L,D-transpeptidases are bacterial enzymes that form crosslinks in the cell wall. The target here is an L,D-transpeptidase family protein from Verrucomicrobiaceae, possibly only one domain of it. The structures and the comparisons between designs are all computed; none of them has been measured.

Target: MVKKAFAACVITLVAVLTWANWPGTPLPTGVNADRVVVVKSSRELILFRESKVLKRYRVSLGRVPIGPKEREGDGKTPEGVYRITEHKRDSTCHLALRISYPGAKDIQRAKAAGVSPGSDIMVHGIRNGWGFLGRSHRFTDWTAGCVAVTNPEIREILSAVPVGTVIEIRE

Starting design, a minibinder of 67 residues: DEEEEEEEVIEELAELSEKLYQEIKEARRRRDDDGDDDNDEGNAAIMFLSFIARVLLLSIAIYLLAQ

A model of the two together, with the target as the first chain:
Amino acid sequence: MVKKAFAACVITLVAVLTWANWPGTPLPTGVNADRVVVVKSSRELILFRESKVLKRYRVSLGRVPIGPKEREGDGKTPEGVYRITEHKRDSTCHLALRISYPGAKDIQRAKAAGVSPGSDIMVHGIRNGWGFLGRSHRFTDWTAGCVAVTNPEIREILSAVPVGTVIEIRE
Amino acid sequence: DEEEEEEEVIEELAELSEKLYQEIKEARRRRDDDGDDDNDEGNAAIMFLSFIARVLLLSIAIYLLAQ
Repeated sequence: MVKKAFAACVITLVAVLTWANWPGTPLPTGVNADRVVVVKSSRELILFRESKVLKRYRVSLGRVPIGPKEREGDGKTPEGVYRITEHKRDSTCHLALRISYPGAKDIQRAKAAGVSPGSDIMVHGIRNGWGFLGRSHRFTDWTAGCVAVTNPEIREILSAVPVGTVIEIRE
Repeated sequence: DEEEEEEEVIEELAELSEKLYQEIKEARRRRDDDGDDDNDEGNAAIMFLSFIARVLLLSIAIYLLAQ
């Protein structure tokens, strides 16, 4: 009977990893997004073009996923309207898009509280060497405030979202 | 007996899953003290432990349903 319990674990592991790495429907080639929306309550990143949804992605957020980021180290994902400022191809989380956090409102709030607002908020993939987890990264909110997707997903998003694109992060 | 051994294995797996969950909570608390937003890549352990805990819980559920 210990052999049956072991077999269940192996079968489950294989099933989860197969699902986690199963290819999704690709974004059409040659189409760029003109707006990105992150909806924290539903754990979605949504690419738009001319008010139409191009694709939705499920995401992981900061380890404290409720409320806007207020200070460095709080584990919260920002809320607000930002812009993509940089494509990073040398990320330790595969690929990344940097956003314009902290914005003016974030800086003002942090200054009033006497703290640093933090920096380096990105949309990125999975930590290098751990990409095999695929969609299973979504079992928890694990970042320090960034928005995480799978490695195939960040490759697709980076190719479709130009620097300067508006990104809105909301509850 | 065989049924008793299975219950012990299931209880051990459930206890391991709970222990992993507590370790995830503790690791999250320690990262608050380090305070670096660009350090998302440095927290693969939380992600991996959550994966293992979920696989263990699903394995227990599947095993019990197959009985």

The binder is mostly two helices joined by an acidic loop. Helix 2 supplies most of the modelled interface. Its F51 sits among the target's L13, V16, L17, L133 and S136, with V55 beside it on L13 and V16. Further along, S59 reaches C9 and T12, and Y63 rests on K4 and A5. At the other end of the helix, A44, I46, M47 and F48 cover the target's W130 and W142.

Helix 1 is more polar. R28 hydrogen-bonds to T140 and the backbone of D141, and D32 forms a salt bridge with R63. R31, however, sits near R63 with the same charge. Each design below is compared with the reference, meaning the best design so far.

### D36F in the loop

Can an aromatic ring find more to hold than an acid at position 36? In the reference, D36 only grazes the target's E72 and A144. The substitution performs on par in silico, so the reference stays. F36 makes the same two slight contacts, and M47 now also touches W130. The ring probably adds little because it finds no new surface to cover.

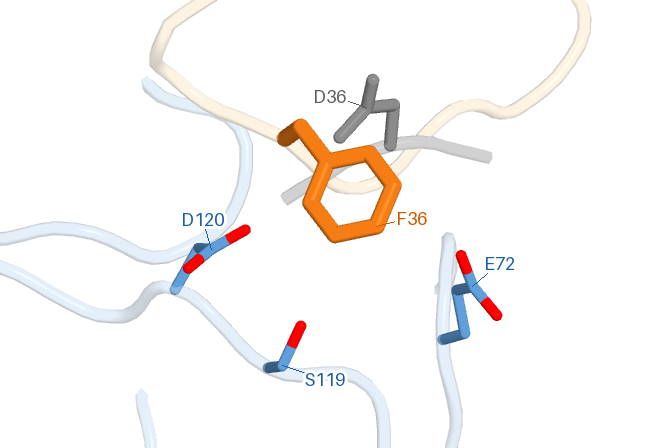
Close-up of D36F, with the target's E72, S119 and D120. In every panel, a dashed line is a polar contact in that particular model; only those that persist from model to model count as bonds in the text.

### G35Q in the loop

What does a longer, polar side chain do next door? G35 has no side chain beyond hydrogen and lightly meets the target's G73. G35Q matches the reference in silico and is not carried forward. Q35 trades that touch for an equally light one on A144, while M47 again gains W130. With so little contact before or after, a flat result is unsurprising.

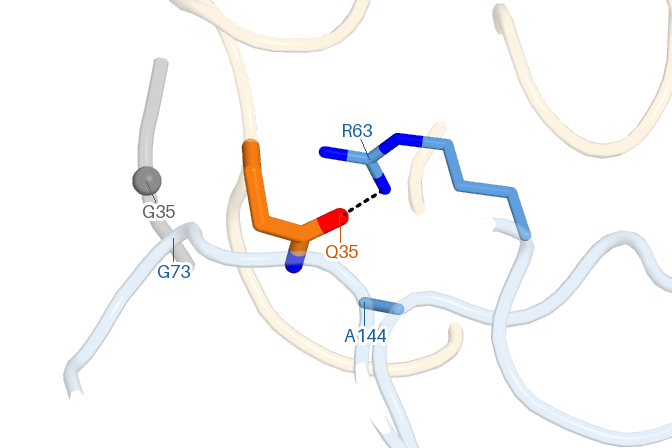
Close-up of G35Q, with the target's R63, G73 and A144.

### D38S, N43R and S59A

Can three polar positions be changed together? D38 has no lasting contact with the target, N43 lightly touches W142, and S59 packs against C9 and hydrogen-bonds to T12. The trio underperforms the reference in silico, and the reference is kept. The model gives no reliable placement for this complex, so there are no new contacts to read. N43R does bring a positive charge toward a region holding the target's R63 and R127, a plausible cost, but the three effects cannot be separated.

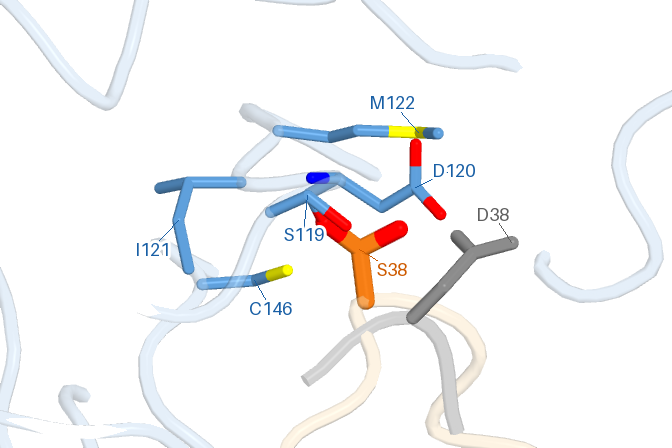
Close-up of D38S, with the target's S119, D120, I121, M122 and C146.

### E2R, L58F and S59K

What if both ends of the interface change at once? E2 packs on the target's M1, L58 brushes T12 and V16, and S59 contacts C9 and T12. In silico this design falls short of the reference, which remains in place. Its binding pose is too uncertain to interpret. S59K puts a long, charged chain where a small serine sat, which may be hard to accommodate, though either partner could share the blame.

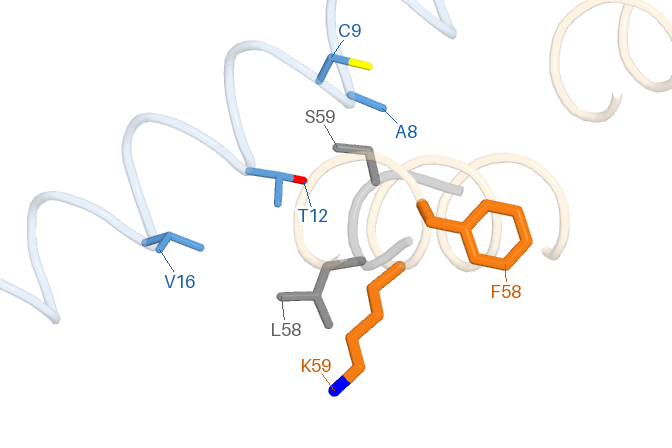
Close-up of S59K and L58F laid onto the earlier design's pose, with the target's A8, C9, T12 and V16.

### E2D, F48W and F51Y

Do conservative swaps preserve the interface? E2 meets M1, F48 packs on W130, and F51 fills the greasy site formed by L13, V16, L17 and L133, next to S136. Together, the three substitutions underperform in silico, leaving the reference unchanged. No trustworthy pose emerges. F51Y adds a polar hydroxyl to a largely nonpolar site and F48W adds bulk, so either could hurt; this design alone cannot say which.

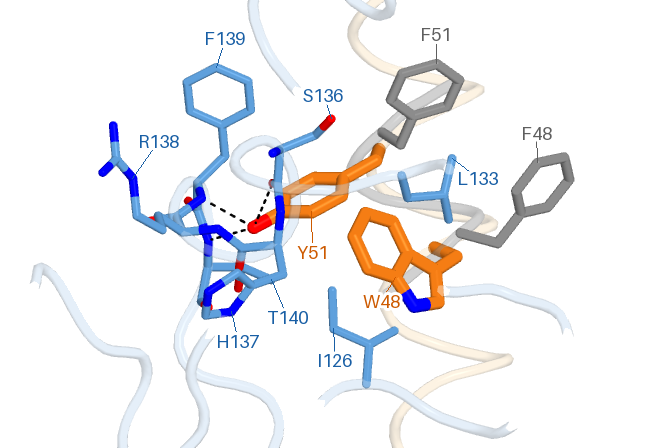
Close-up of F51Y and F48W, with the target's I126, L133, S136, H137, R138, F139 and T140.

### E2W, F51N and Y63K

How does the interface respond to one added aromatic and two more polar side chains? E2 packs on M1, F51 occupies its greasy site, and Y63 lies against K4 and A5. The reference outperforms this design in silico and is retained. The complex is again predicted without confidence. N51 is smaller and more polar than phenylalanine, and K63 would bring a positive charge near the target's K4. Both are reasonable suspects, and neither is isolated.

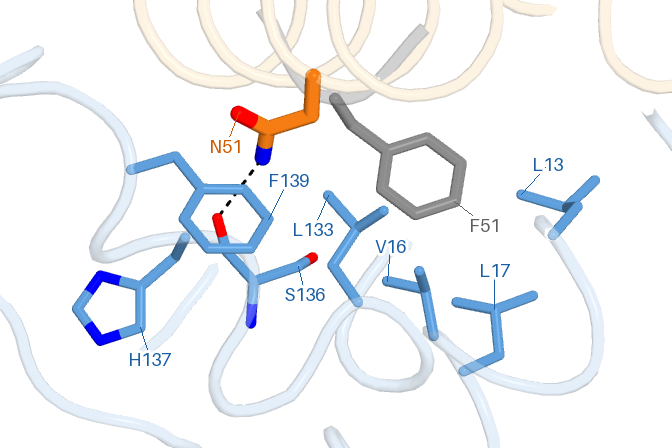
Close-up of F51N, with the target's L13, V16, L17, L133, S136, H137 and F139.

### N43V, A44I and M47N

Can the start of helix 2 be repacked? N43 touches W142 lightly, A44 packs on W130, and M47 covers I126 and W142. The repacked version does worse than the reference in silico, so none of it is adopted. The model does not settle on a dependable arrangement. M47N swaps a flexible nonpolar chain for a polar one beside a tryptophan, which probably weakens packing, but the other two changes may matter as well.

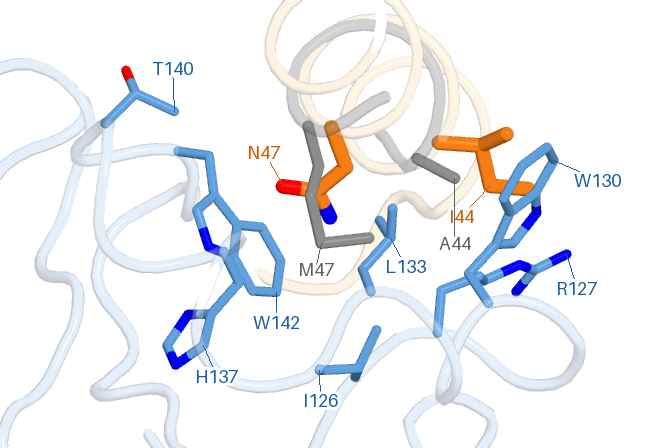
Close-up of M47N and A44I, with the target's I126, R127, W130, L133, H137, T140 and W142.

### R28P, R31M and D36N

Can the design do without two arginines in helix 1? R28 hydrogen-bonds to T140 and the backbone of D141, R31 lies near the like-charged R63, and D36 grazes E72 and A144. In silico the result is level with the reference, which stands.

P28 loses both hydrogen bonds and only skims R63, while M31 has no lasting contact. Yet N36 packs on and hydrogen-bonds to D120, N43 hydrogen-bonds to R63, I46 reaches R63, and M47 adds W130. These gains may offset the losses.

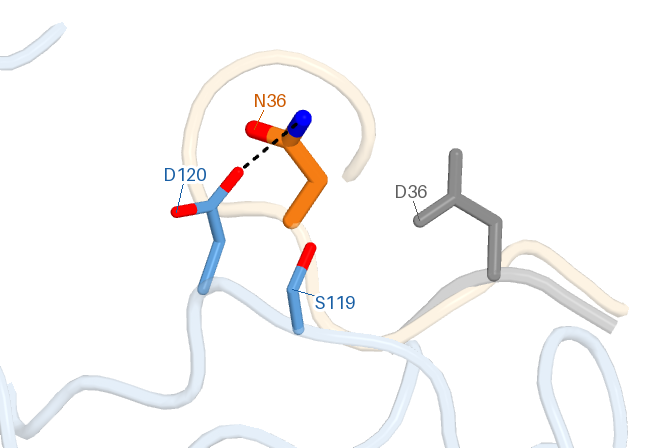
Close-up of D36N, with the old binder laid onto the new pose and the target's S119 and D120.

### F51Y on its own

What does a single hydroxyl do at the center of helix 2? F51 packs on L13, V16, L17, L133 and S136. Tested alone, F51Y underperforms the reference in silico, and F51 is kept. There is no confident complex to inspect. Since nothing else changed, the loss belongs to this substitution, probably because the added polar group suits a mostly nonpolar site poorly.

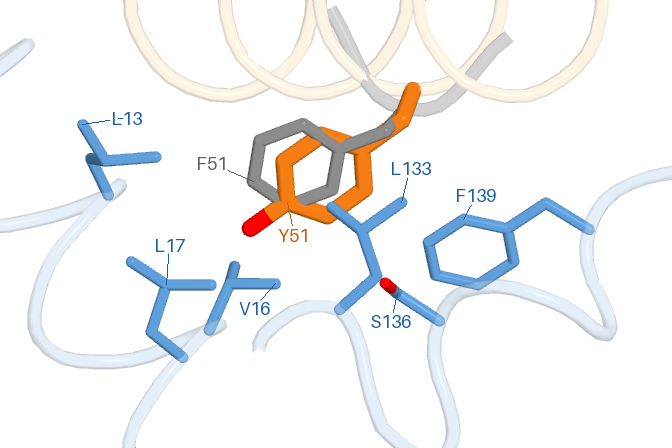
Close-up of F51Y, with the target's L13, V16, L17, L133, S136 and F139.

### R28K, R31L and I62S

What if helix 1 keeps a positive charge at 28 but loses the one at 31, while helix 2 becomes more polar at 62? R28 holds T140 and D141, R31 sits near like-charged R63, and I62 packs on T12. This design outperforms the reference in silico, so all three substitutions carry forward.

K28 keeps both hydrogen bonds and also packs on R63. L31 packs there too, with a hydrogen bond from its backbone. S62 only grazes T12, S59 loses its hydrogen bond to T12, and D36 now sits near like-charged E72. Replacing charge repulsion with packing at 31 may help. R31M also removed that charge, but gained no steady contact.

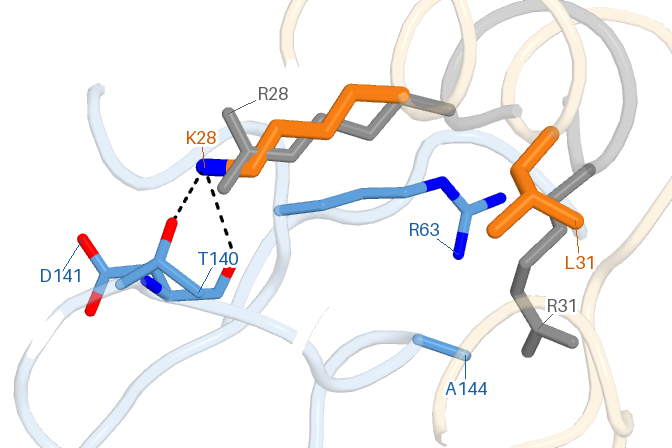
Close-up of R28K and R31L, with the target's R63, T140, D141 and A144.

### D32V, N43E and R54K

Can negative charge be moved from helix 1 to helix 2? In the new reference, D32 forms a salt bridge with R63, N43 packs on W142, and R54 packs on F139. The combination outperforms the reference by a large margin in silico, and all three substitutions are adopted.

V32 gives up the salt bridge and packs on D74, while K54 stays on F139. E43 forms salt bridges with both R63 and R127, hydrogen-bonds to the backbone of A144 and keeps W142. Elsewhere, E6 gains contact with V2 and a hydrogen bond to the backbone of A5. An acid facing two arginines is the likeliest contributor, though it was not tested alone.

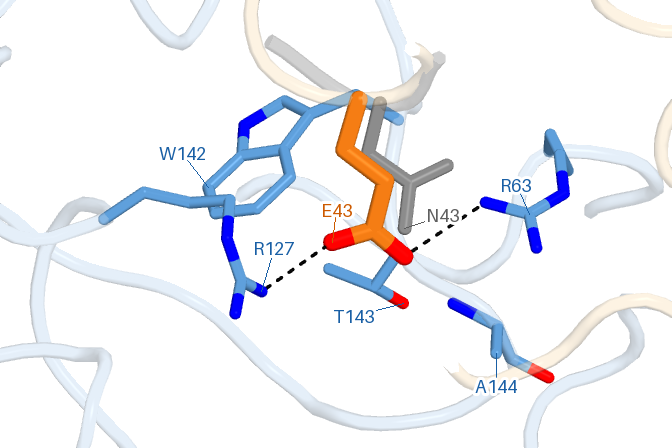
Close-up of N43E, with the target's R63, R127, W142, T143 and A144.

### E6K, I10F and E43L

Are the acids at 6 and 43 replaceable? E6 packs on V2 and K4 and hydrogen-bonds to the backbone of A5. I10 lightly meets A5, and E43 bridges R63 and R127. This design underperforms by a wide margin in silico, so the reference holds. The predicted complex is not reliable enough to show new contacts. E43L cannot form the salt bridges, and E6K places a positive charge near K4, so charge is a likely factor, in unknown shares.

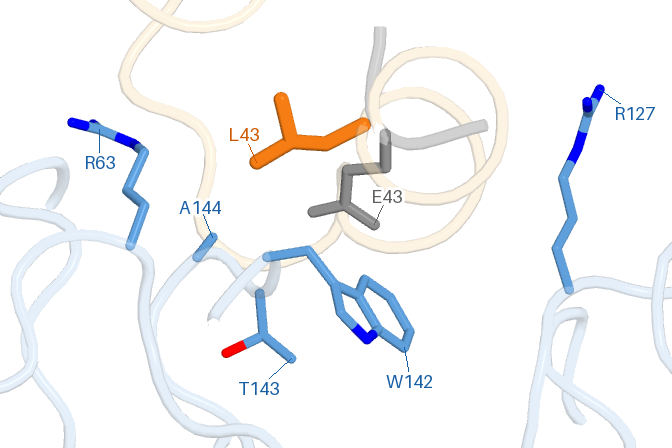
Close-up of E43L, with the target's R63, R127, W142, T143 and A144.

### I24L, D40Q and M47S

What follows from trimming M47 and neutralizing D40? I24 barely meets T140, D40 forms a salt bridge with R127, and M47 packs on I126, R127, L133 and W142. In silico the design falls far behind the reference, which is unchanged. The model offers no firm pose. D40Q removes a charge that suits R127, and M47S removes much of a nonpolar side chain. Either loss could contribute.

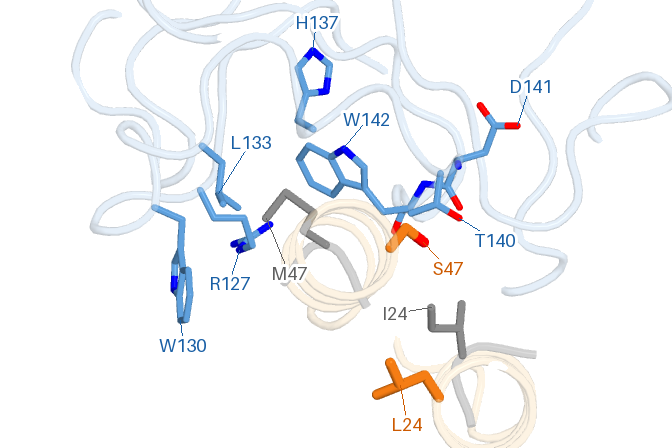
Close-up of M47S and I24L laid onto the earlier design's pose, with the target's R127, W130, L133, H137, T140, D141 and W142.

### E6L, K28R and L58S

Can E6 become nonpolar while L58 becomes polar? E6 contacts V2, K4 and the backbone of A5. K28 packs on R63 and hydrogen-bonds to T140 and the backbone of D141, and L58 grazes T12 and V16. The reference is far ahead in silico and stays. Once more, the complex cannot be placed with confidence. K28R keeps the positive charge, so the loss of E6's charge or of L58's nonpolar bulk seems a likelier cause, but the test does not separate them.

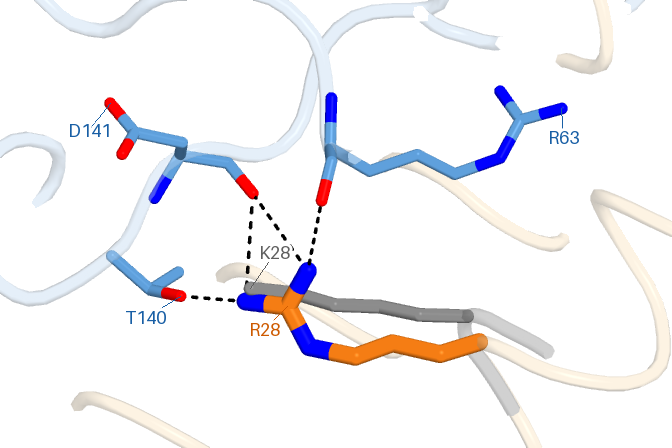
Close-up of K28R, with the target's R63, T140 and D141.

### E2A, E6Q and V32L

Does helix 1 need its acids near the target's N-terminus? E2 packs on M1, E6 contacts V2, K4 and the backbone of A5, and V32 packs on D74. The design underperforms in silico, and the reference is kept.

This time the pose is readable. A2 barely reaches M1, Q6 shifts to M1 and loses its earlier partners, and L32 moves to V64. E5 gains M1, but V9 loses V2 and the backbone of D36 loses its hydrogen bond to R63. Losing E6's charge near K4 may be part of the cost.

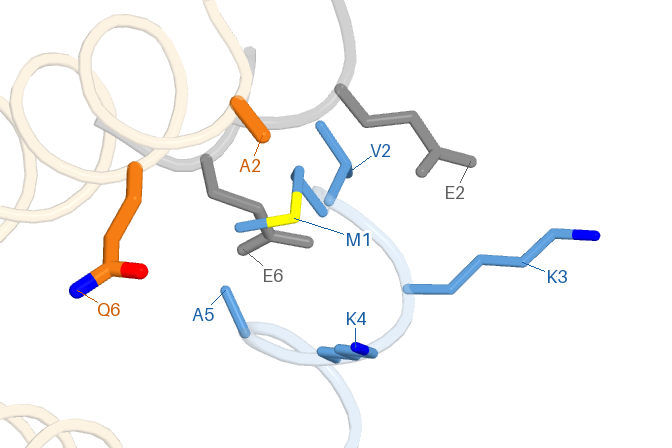
Close-up of E6Q and E2A, with the target's M1, V2, K3, K4 and A5.

### S62L in helix 2

What does a larger nonpolar side chain do at position 62? S62 only brushes T12. S62L outperforms the reference in silico and becomes part of it. L62 packs on A8 and I11, and S59 regains its hydrogen bond to T12, while S50 loses one to the backbone of F139. As a lone substitution, it earns the credit, probably because leucine covers nonpolar surface that serine cannot reach.

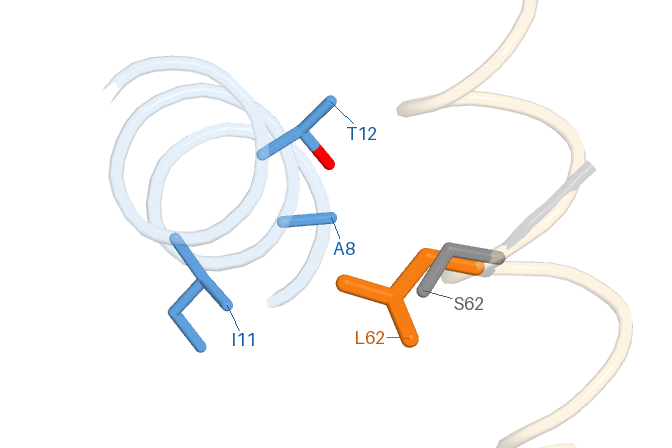
Close-up of S62L, with the target's A8, I11 and T12.

### S50A in helix 2

Is the hydroxyl at position 50 needed? S50 packs on T140. S50A is indistinguishable from the reference in silico, so S50 stays. A50 packs on both F139 and T140, and E5 gains a hydrogen bond to the backbone of M1, while S59 loses its bond to T12. Both side chains are small, which may be why little changes overall.

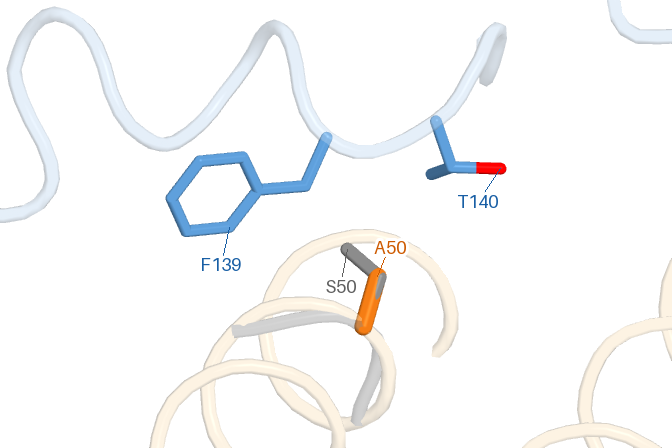
Close-up of S50A, with the target's F139 and T140.

### The final design

The best design overall is the reference that gained S62L. It differs from the start by R28K, R31L, D32V, N43E, R54K and I62L, and it far outperforms the starting design in silico.

Final design: DEEEEEEEVIEELAELSEKLYQEIKEAKRRLVDDGDDDNDEGEAAIMFLSFIAKVLLLSIALYLLAQ

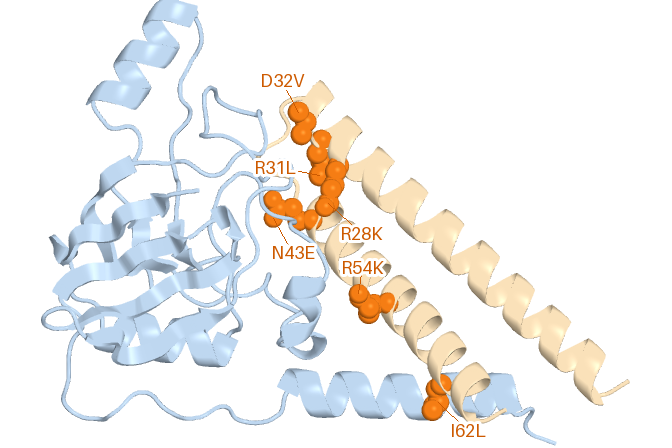
The whole final complex, with the target in pale blue, the binder in pale orange and the side chains that differ from the start as orange spheres.

### What this target wants from a binder

The predictions favor a nonpolar face on helix 2. F51 is the clearest case: adding only a hydroxyl hurts, and asparagine appears in another losing design. Position 62 favors leucine over serine, although isoleucine and leucine were never compared directly. M47 seems to need its nonpolar bulk beside W142, since asparagine and serine both appear in losing combinations.

Around the target's R63 and R127, the predictions favor acids on helix 2. E43 arrives with the largest gain, and designs with arginine, valine or leucine at that position all lose, always alongside other changes. D40 probably helps in the same way. On helix 1, leucine at 31 and lysine at 28 belong to a winning set, but their separate shares are unknown.

Near K4, E6 looks worth keeping: lysine, leucine and glutamine each appear in losing designs. S59 is also best left alone, though its hydrogen bond to T12 comes and goes without deciding the outcome. Positions 35, 36 and 50 appear tolerant, so they offer little leverage.

The things to avoid are polar groups in F51's site, positive charge facing the target's arginines or K4, and the loss of nonpolar bulk beside W142. The first rests on a single-substitution test; the others remain inferences from combined changes.